Mutating a minibinder against an HTH merR-type domain

The surface this binder covers is mostly helical, a patch of tyrosines, alanines and a histidine accompanied by several charged side chains. It belongs to an HTH merR-type domain-containing protein from Actinomycetes. All structures and effects on binding described here come from computation, and none has been measured.

Target sequence: MDLIPIGEAAAKLGMAPSALRYYDERGLVHPAARRGGKRMYDQEQLRRLAFIKVAHALALPLDTAAAVLDAPGSQWREALERQIAALEHAIAQARTAQTFLTHAIQCPTDHPARECPTMLNGLDALLSGTPVTDLMDENH

Starting minibinder, 66 residues: GDDDPPEDDELMRTFDALLARNGVPNTDPSRDLFVAWLDVNGDNPDPAAIAEAVRRIAEYLARYGQ

Computed backbone of the complex, before any changes:
């Protein structure tokens, strides 16, 4: 059994020892054992901490990470499906914004919001009720 | 070595003080977000980075705490 103390575990993961203590206090990742009052971690607990770090690097909330780690039955699938759908929506919005900025940079005017025909047509469509996501699609 | 180094406690105390300064309740969601930020930004962020993180947490909670 390869147990390492909290300081070594934190360094191995590139995490703060404060974060590891917090996850123990929150009931998400308990140490595998305690020796002389020190939290000791094994490979299984290191994997759980690494998953939380990856989830946070991907901008997923702690409650979503917790559901994947420990939710029973199909509940973890439902949590993931909700997050996947939220990400698909965010990607669509980001691509629309990227397309909008790309058009604005390419406009040969000093005043694109006032003079660029493509931008003015898009703004007029918004005023008529066209969704923003539909406006930027034609220039891919 | 040592499980609970003083700078780790100071880090959470700094976060708590900055939350109070920004009028943000110090709750589990607030701490979850800060610790999530630590996971991404490493174990020794400078004070300016911490202050910016607290401002972003306050903004997030105002937007999604409605």
């Amino acid at each position: 059994m390869d147990l390492i103390p909290i300081g070594e575990a934190a360094a191995k993961l590139g995490m703060a020892p404060s974060a590891l203590r917090y996850y123990d206090e929150r009931g998400l990742v308990h140490p595998a054992a305690r020796r002389g009052g020190k939290r000791m971690y094994d490979q299984e607990q290191l994997r759980r901490l690494a998953f939380i770090k990856v989830a946070h690097a991907l901008a997923l909330p702690l409650d979503t990470a917790a559901a994947v780690l420990d939710a029973p039955g199909s509940q973890w699938r439902e949590a993931l499906e909700r997050q996947i759908a939220a990400l698909e929506h965010a990607i669509a919005q980001a691509r629309t914004a990227q397309t909008f900025l790309t058009h604005a940079i390419q406009c040969p005017t000093d005043h694109p919001a006032r003079e660029c025909p493509t931008m003015l047509n898009g703004l007029d469509a918004l005023l008529s009720g066209t969704p923003v996501t539909d406006l930027m699609d034609e220039n891919h | 070595g040592d499980d609970d180094p003083p700078e780790d406690d100071e880090l959470m105390r700094t976060f708590d003080a900055l939350l109070a300064r920004n009028g943000v309740p110090n709750t589990d969601p607030s701490r979850d977000l800060f610790v999530a930020w630590l996971d991404v930004n490493g174990d020794n962020p400078d004070p300016a980075a911490i202050a910016e993180a607290v401002r972003r947490i306050a903004e997030y909670l105002a937007r999604y705490g409605q």

Each mutant is made from the baseline, the best design so far, and compared with it. All mutations are in the binder.

1. What happens with P to D at position 5 and A to L at position 36? The mutant is a poorer predicted binder and is set aside. In the baseline, loop residue P5 only grazes the target's R21, while A36 in helix 2 rests against the target's H56. Leucine may crowd that histidine, but the mutant cannot be placed reliably, and either mutation could be responsible.

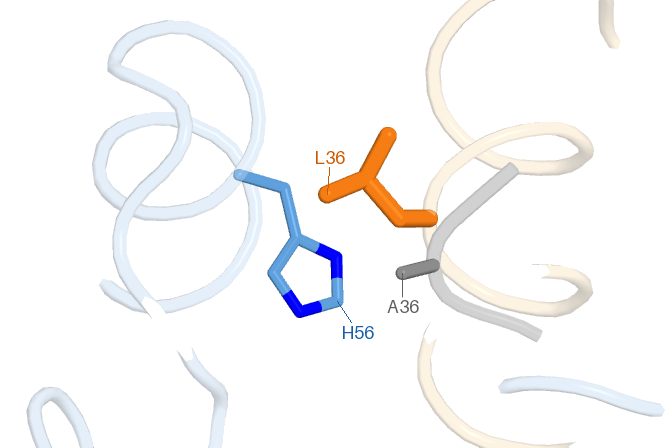
A to L at position 36 beside the target's H56, with the old side chain gray, the new one orange and target residues blue, as in all close-ups. Throughout, dashed lines are the polar contacts of just the one model drawn; the description keeps to bonds found in a majority of the models.

2. How does the binder fare with V to M at position 35 and D to E at position 39? It comes out far behind in the prediction, so the baseline stays. In helix 2, V35 nestles among the target's A19, Y22 and Y23, and D39 hydrogen-bonds to its Y23 and H56 while touching K53. Both replacements are longer and may spoil a close fit, though no dependable binding arrangement emerges to show how.

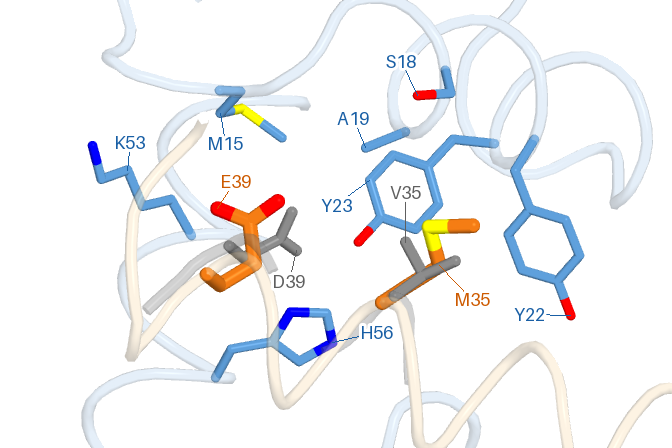
V to M at position 35 and D to E at position 39, with the target's A19, Y22, Y23, K53 and H56.

3. What about R to V at position 31 with G to L at position 42? This mutant is expected to be a much weaker binder and is dropped. R31 in helix 2 lies against the target's Y22, and loop residue G42 skims its G14. Valine may lack the reach, or leucine may strain the loop, but the new contacts are uncertain.

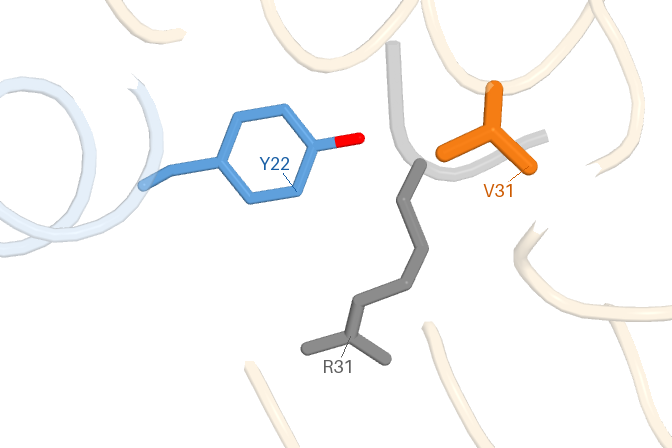
R to V at position 31, overlaid on the baseline's pose near the target's Y22.

4. What follows from G to D at position 1 and V to S at position 40? The result is a poorer predicted binder, and neither mutation is kept. G1 has no lasting contact, whereas V40 in helix 2 leans on the target's H56. Losing that nonpolar contact is a plausible cause, although the mutant's placement is unresolved.

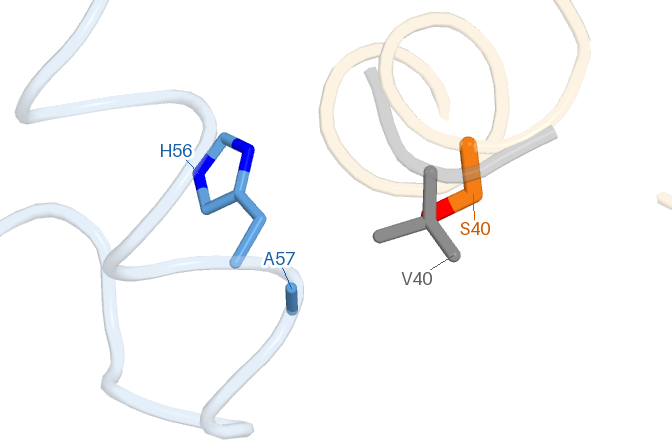
V to S at position 40, with the target's H56 and A57.

5. Where do M to L at position 12 and D to S at position 32 leave the design? It comes out far behind in the prediction, and the baseline stands. M12 in helix 1 just brushes the target's S18. D32 in helix 2 hydrogen-bonds to the target's Y22, forms a salt bridge with its R26 and touches L62. Serine cannot supply that charge, which may be why the mutant finds no convincing fit.

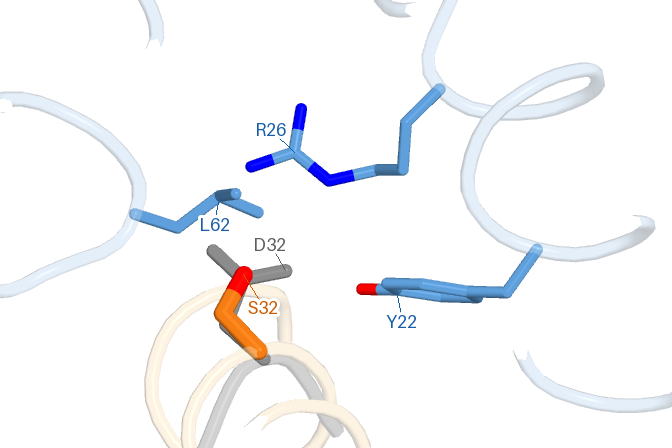
D to S at position 32, overlaid on the baseline's pose with the target's Y22, R26 and L62.

6. What is the effect of A to E at position 36 and D to G at position 43? A much weaker binder is expected, so both are discarded. A36 meets the target's H56, and loop residue D43 lies against its M15 and A16. Glutamate adds bulk and charge, while glycine removes a side chain and may loosen the loop. Without a trustworthy complex, either explanation remains open.

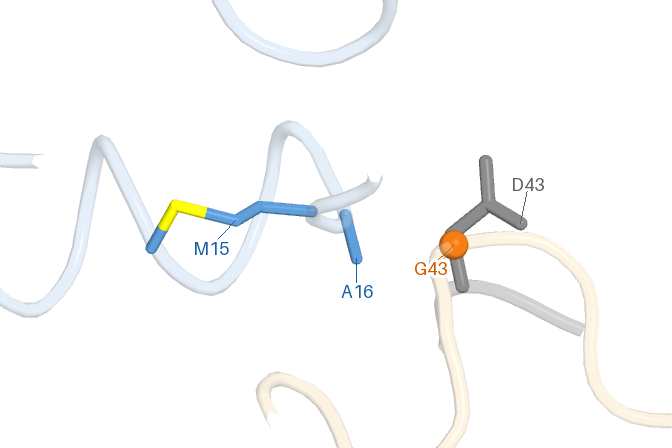
D to G at position 43, with the target's M15 and A16.

7. What does D to A at position 32 do alone? It gives a far poorer predicted binder and is not kept. Alanine has no carboxylate to offer the target's R26 and Y22, and the mutant has no clear orientation on the target. These polar interactions apparently outweigh any repulsion between D32 and the target's nearby D63.

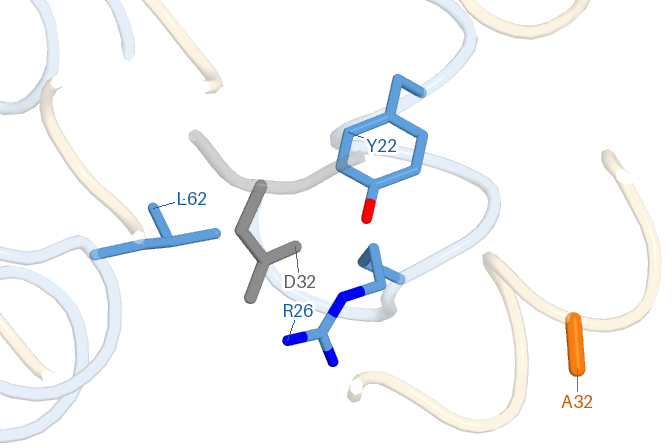
D to A at position 32, overlaid on the baseline's pose with the target's Y22, R26 and L62.

8. How do D to Q at position 3 and V to I at position 40 compare with the baseline? The prediction is about level, and the baseline is retained. Loop residue D3 hydrogen-bonds to the backbone of the target's K38 and R39, and through its own backbone to R21, whereas Q3 holds no steady contact. I40 meets the target's H56 as valine does. The D3 bonds seem dispensable, unless isoleucine offsets their loss.

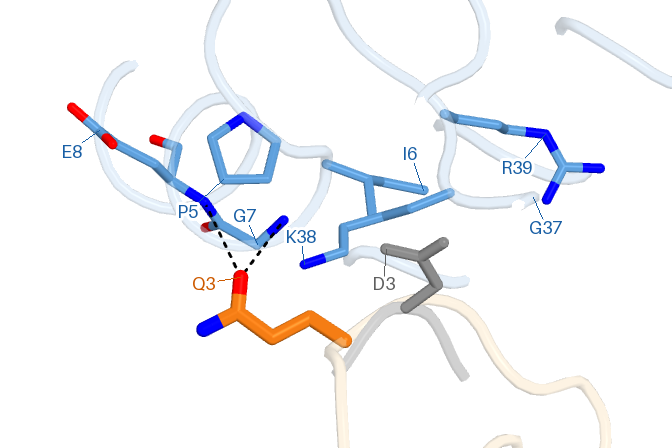
D to Q at position 3, with target residues including K38 and R39.

9. What comes of D to P at position 43? The mutant is a better predicted binder and becomes the baseline. P43 keeps the contacts with the target's M15 and A16 and also reaches its G14. A nonpolar ring probably suits this uncharged patch better than a carboxylate, and proline may also steady the binder's loop.

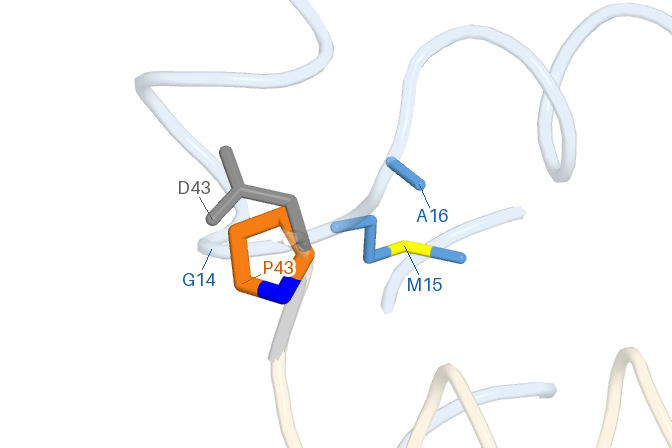
D to P at position 43, with the target's G14, M15 and A16.

10. What about L to I at position 11 with P to R at position 29? The pair comes out ahead in the prediction and is carried forward. I11 in helix 1 grazes the target's A16 and S18, as leucine does, and position 29 in helix 2 has no persistent contact either way. Elsewhere, the binder's L38 gains a contact with the target's A16, and D39 loses its contact with the target's K53. These shifts do not clearly explain the gain.

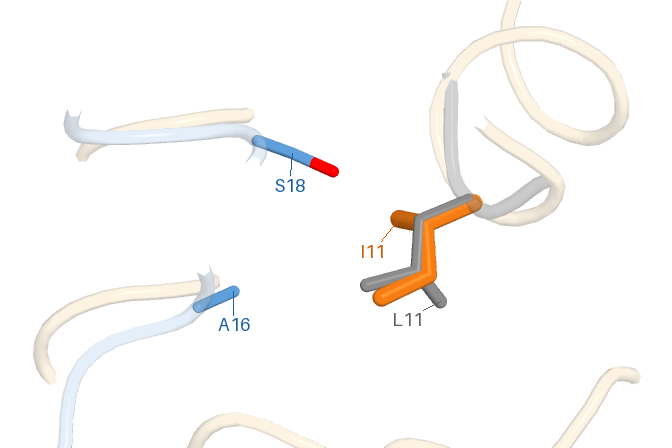
L to I at position 11, with the target's A16 and S18.

11. How does the design respond to V to W at position 40? It is expected to be a much weaker binder, so valine stays. W40 lies against the target's A57 instead of H56. The binder also loses M12's contact with the target's S18 and D32's backbone hydrogen bond to the target's Y22, suggesting that the large ring nudges the whole binder out of position.

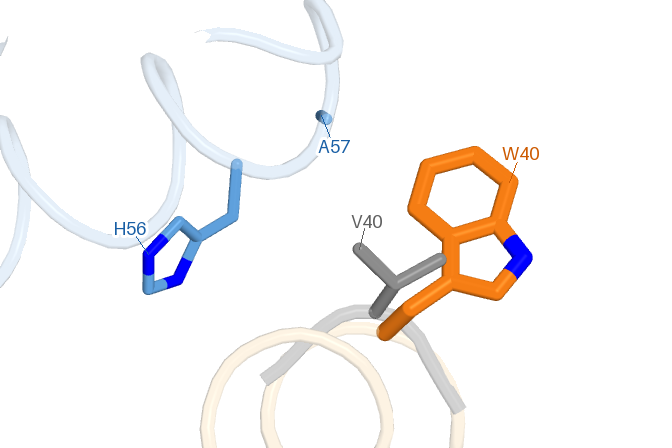
V to W at position 40, with the target's H56 and A57.

12. What happens with D to E at position 9 and R to M at position 31? The mutant comes out behind in the prediction and is dropped. In this baseline, loop residue D9 hydrogen-bonds to the target's S18 and forms a salt bridge with its R21. E9 holds neither, although the binder's D8 picks up bonds to S18. M31 still touches the target's Y22, but D32 loses its backbone bond to that tyrosine. Either mutation may contribute.

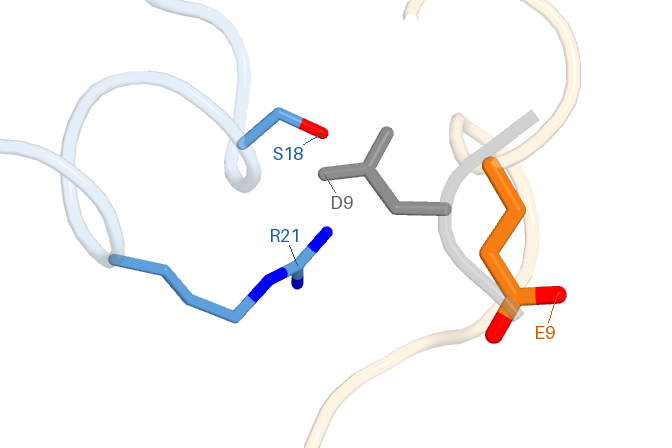
D to E at position 9, with the target's S18 and R21.

13. What results from D to M at position 28 and D to V at position 32? This is a far poorer predicted binder, leaving the baseline unchanged. D28 in helix 2 touches the target's R26 and makes a backbone hydrogen bond to its Y22. The new contacts cannot be assigned with confidence, but both acids near R26 are gone. Judging by mutant 7, losing D32 could be enough.

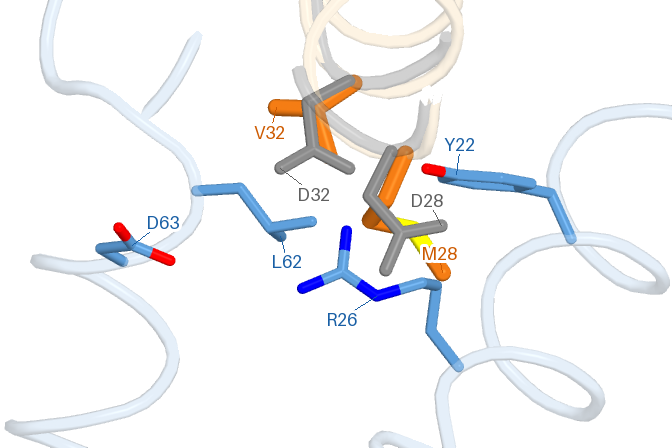
D to M at position 28 and D to V at position 32, overlaid on the baseline's pose with the target's Y22, R26, L62 and D63.

14. What does I to R at position 11 do? It puts the mutant far behind in the prediction, and isoleucine remains. I11 only lightly meets the target's A16 and S18, so lost contacts explain little, and the mutant has no reliable docking position. A long, charged side chain may disturb how helix 1 sits within the binder or against the target.

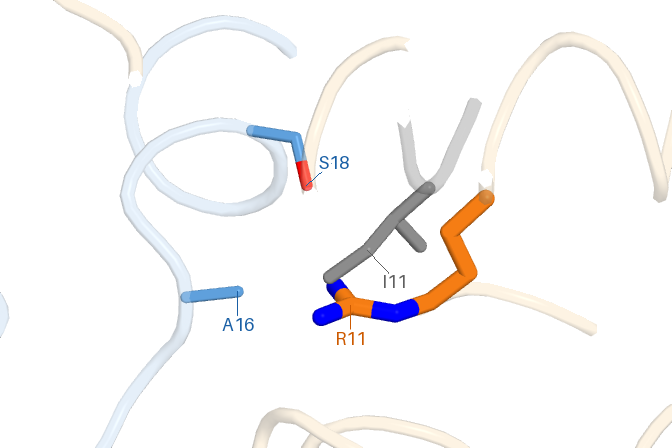
I to R at position 11, with the target's A16 and S18.

15. How do D to T at position 9 and R to L at position 31 fare? The mutant is expected to be a far weaker binder and is set aside. Threonine cannot reproduce D9's salt bridge to the target's R21, and leucine may fit the target's Y22 less well than R31 does. The modelled complex is too uncertain to confirm either idea.

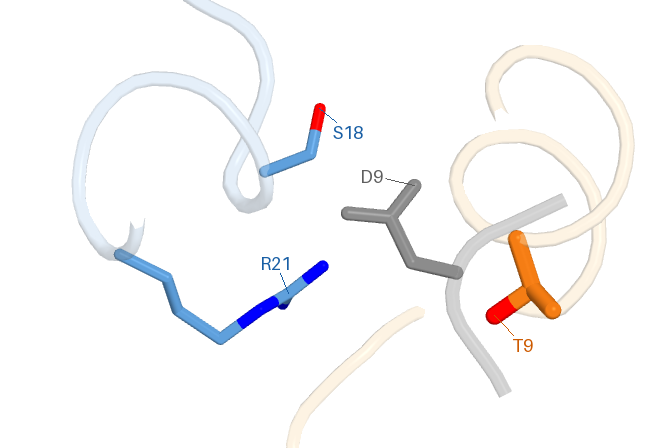
D to T at position 9, with the target's S18 and R21.

16. What is the effect of D to I at position 28 and Y to H at position 60? A stronger binder is expected, and both mutations are kept. I28 still lies against the target's R26 but lacks the backbone bond to its Y22. Position 60 in helix 3 has no stable target contact before or after. Isoleucine may suit the hydrocarbon stem of R26 while D32 pairs with its charge, but neither mutation is tested alone.

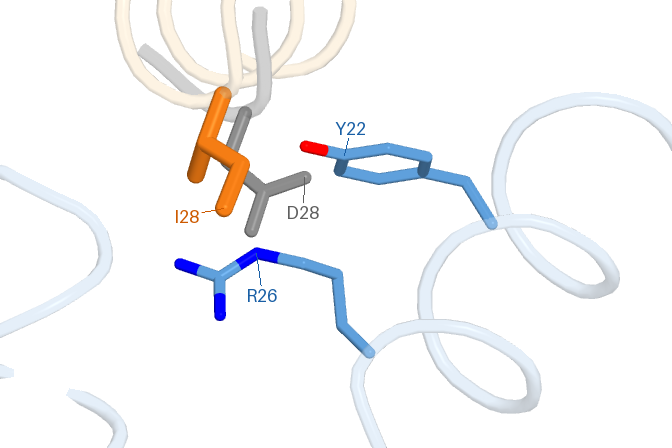
D to I at position 28, with the target's Y22 and R26.

The best design overall is mutant 16, a far better predicted binder than the start. It carries L to I at position 11, D to I at position 28, P to R at position 29, D to P at position 43 and Y to H at position 60.

Final sequence: GDDDPPEDDEIMRTFDALLARNGVPNTIRSRDLFVAWLDVNGPNPDPAAIAEAVRRIAEHLARYGQ

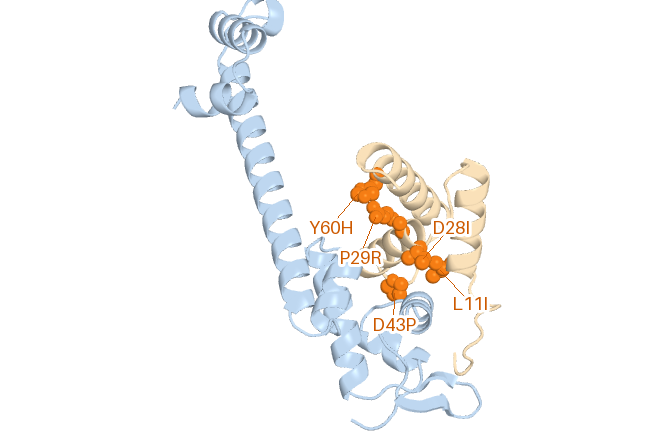
The whole final complex, with the target pale blue, the binder pale orange and side chains that differ from the start as orange spheres.

What does this target want from a binder? The predictions favor an interface built on helix 2, with the clearest support for aspartate at position 32, facing the target's Y22 and R26. They also favor a modest nonpolar side chain, valine or probably isoleucine, at position 40 against the target's H56, and proline at position 43 against its G14, M15 and A16.

With less certainty, since the evidence comes from paired mutations, they favor compact V35 and A36, D39 for hydrogen bonds to the target's Y23 and H56, R31 against its Y22, I28 against its R26, and D9 beside its S18 and R21. They argue against removing the charge at position 32, placing tryptophan at position 40 or arginine at position 11, and lengthening the side chains at positions 35 and 39 together.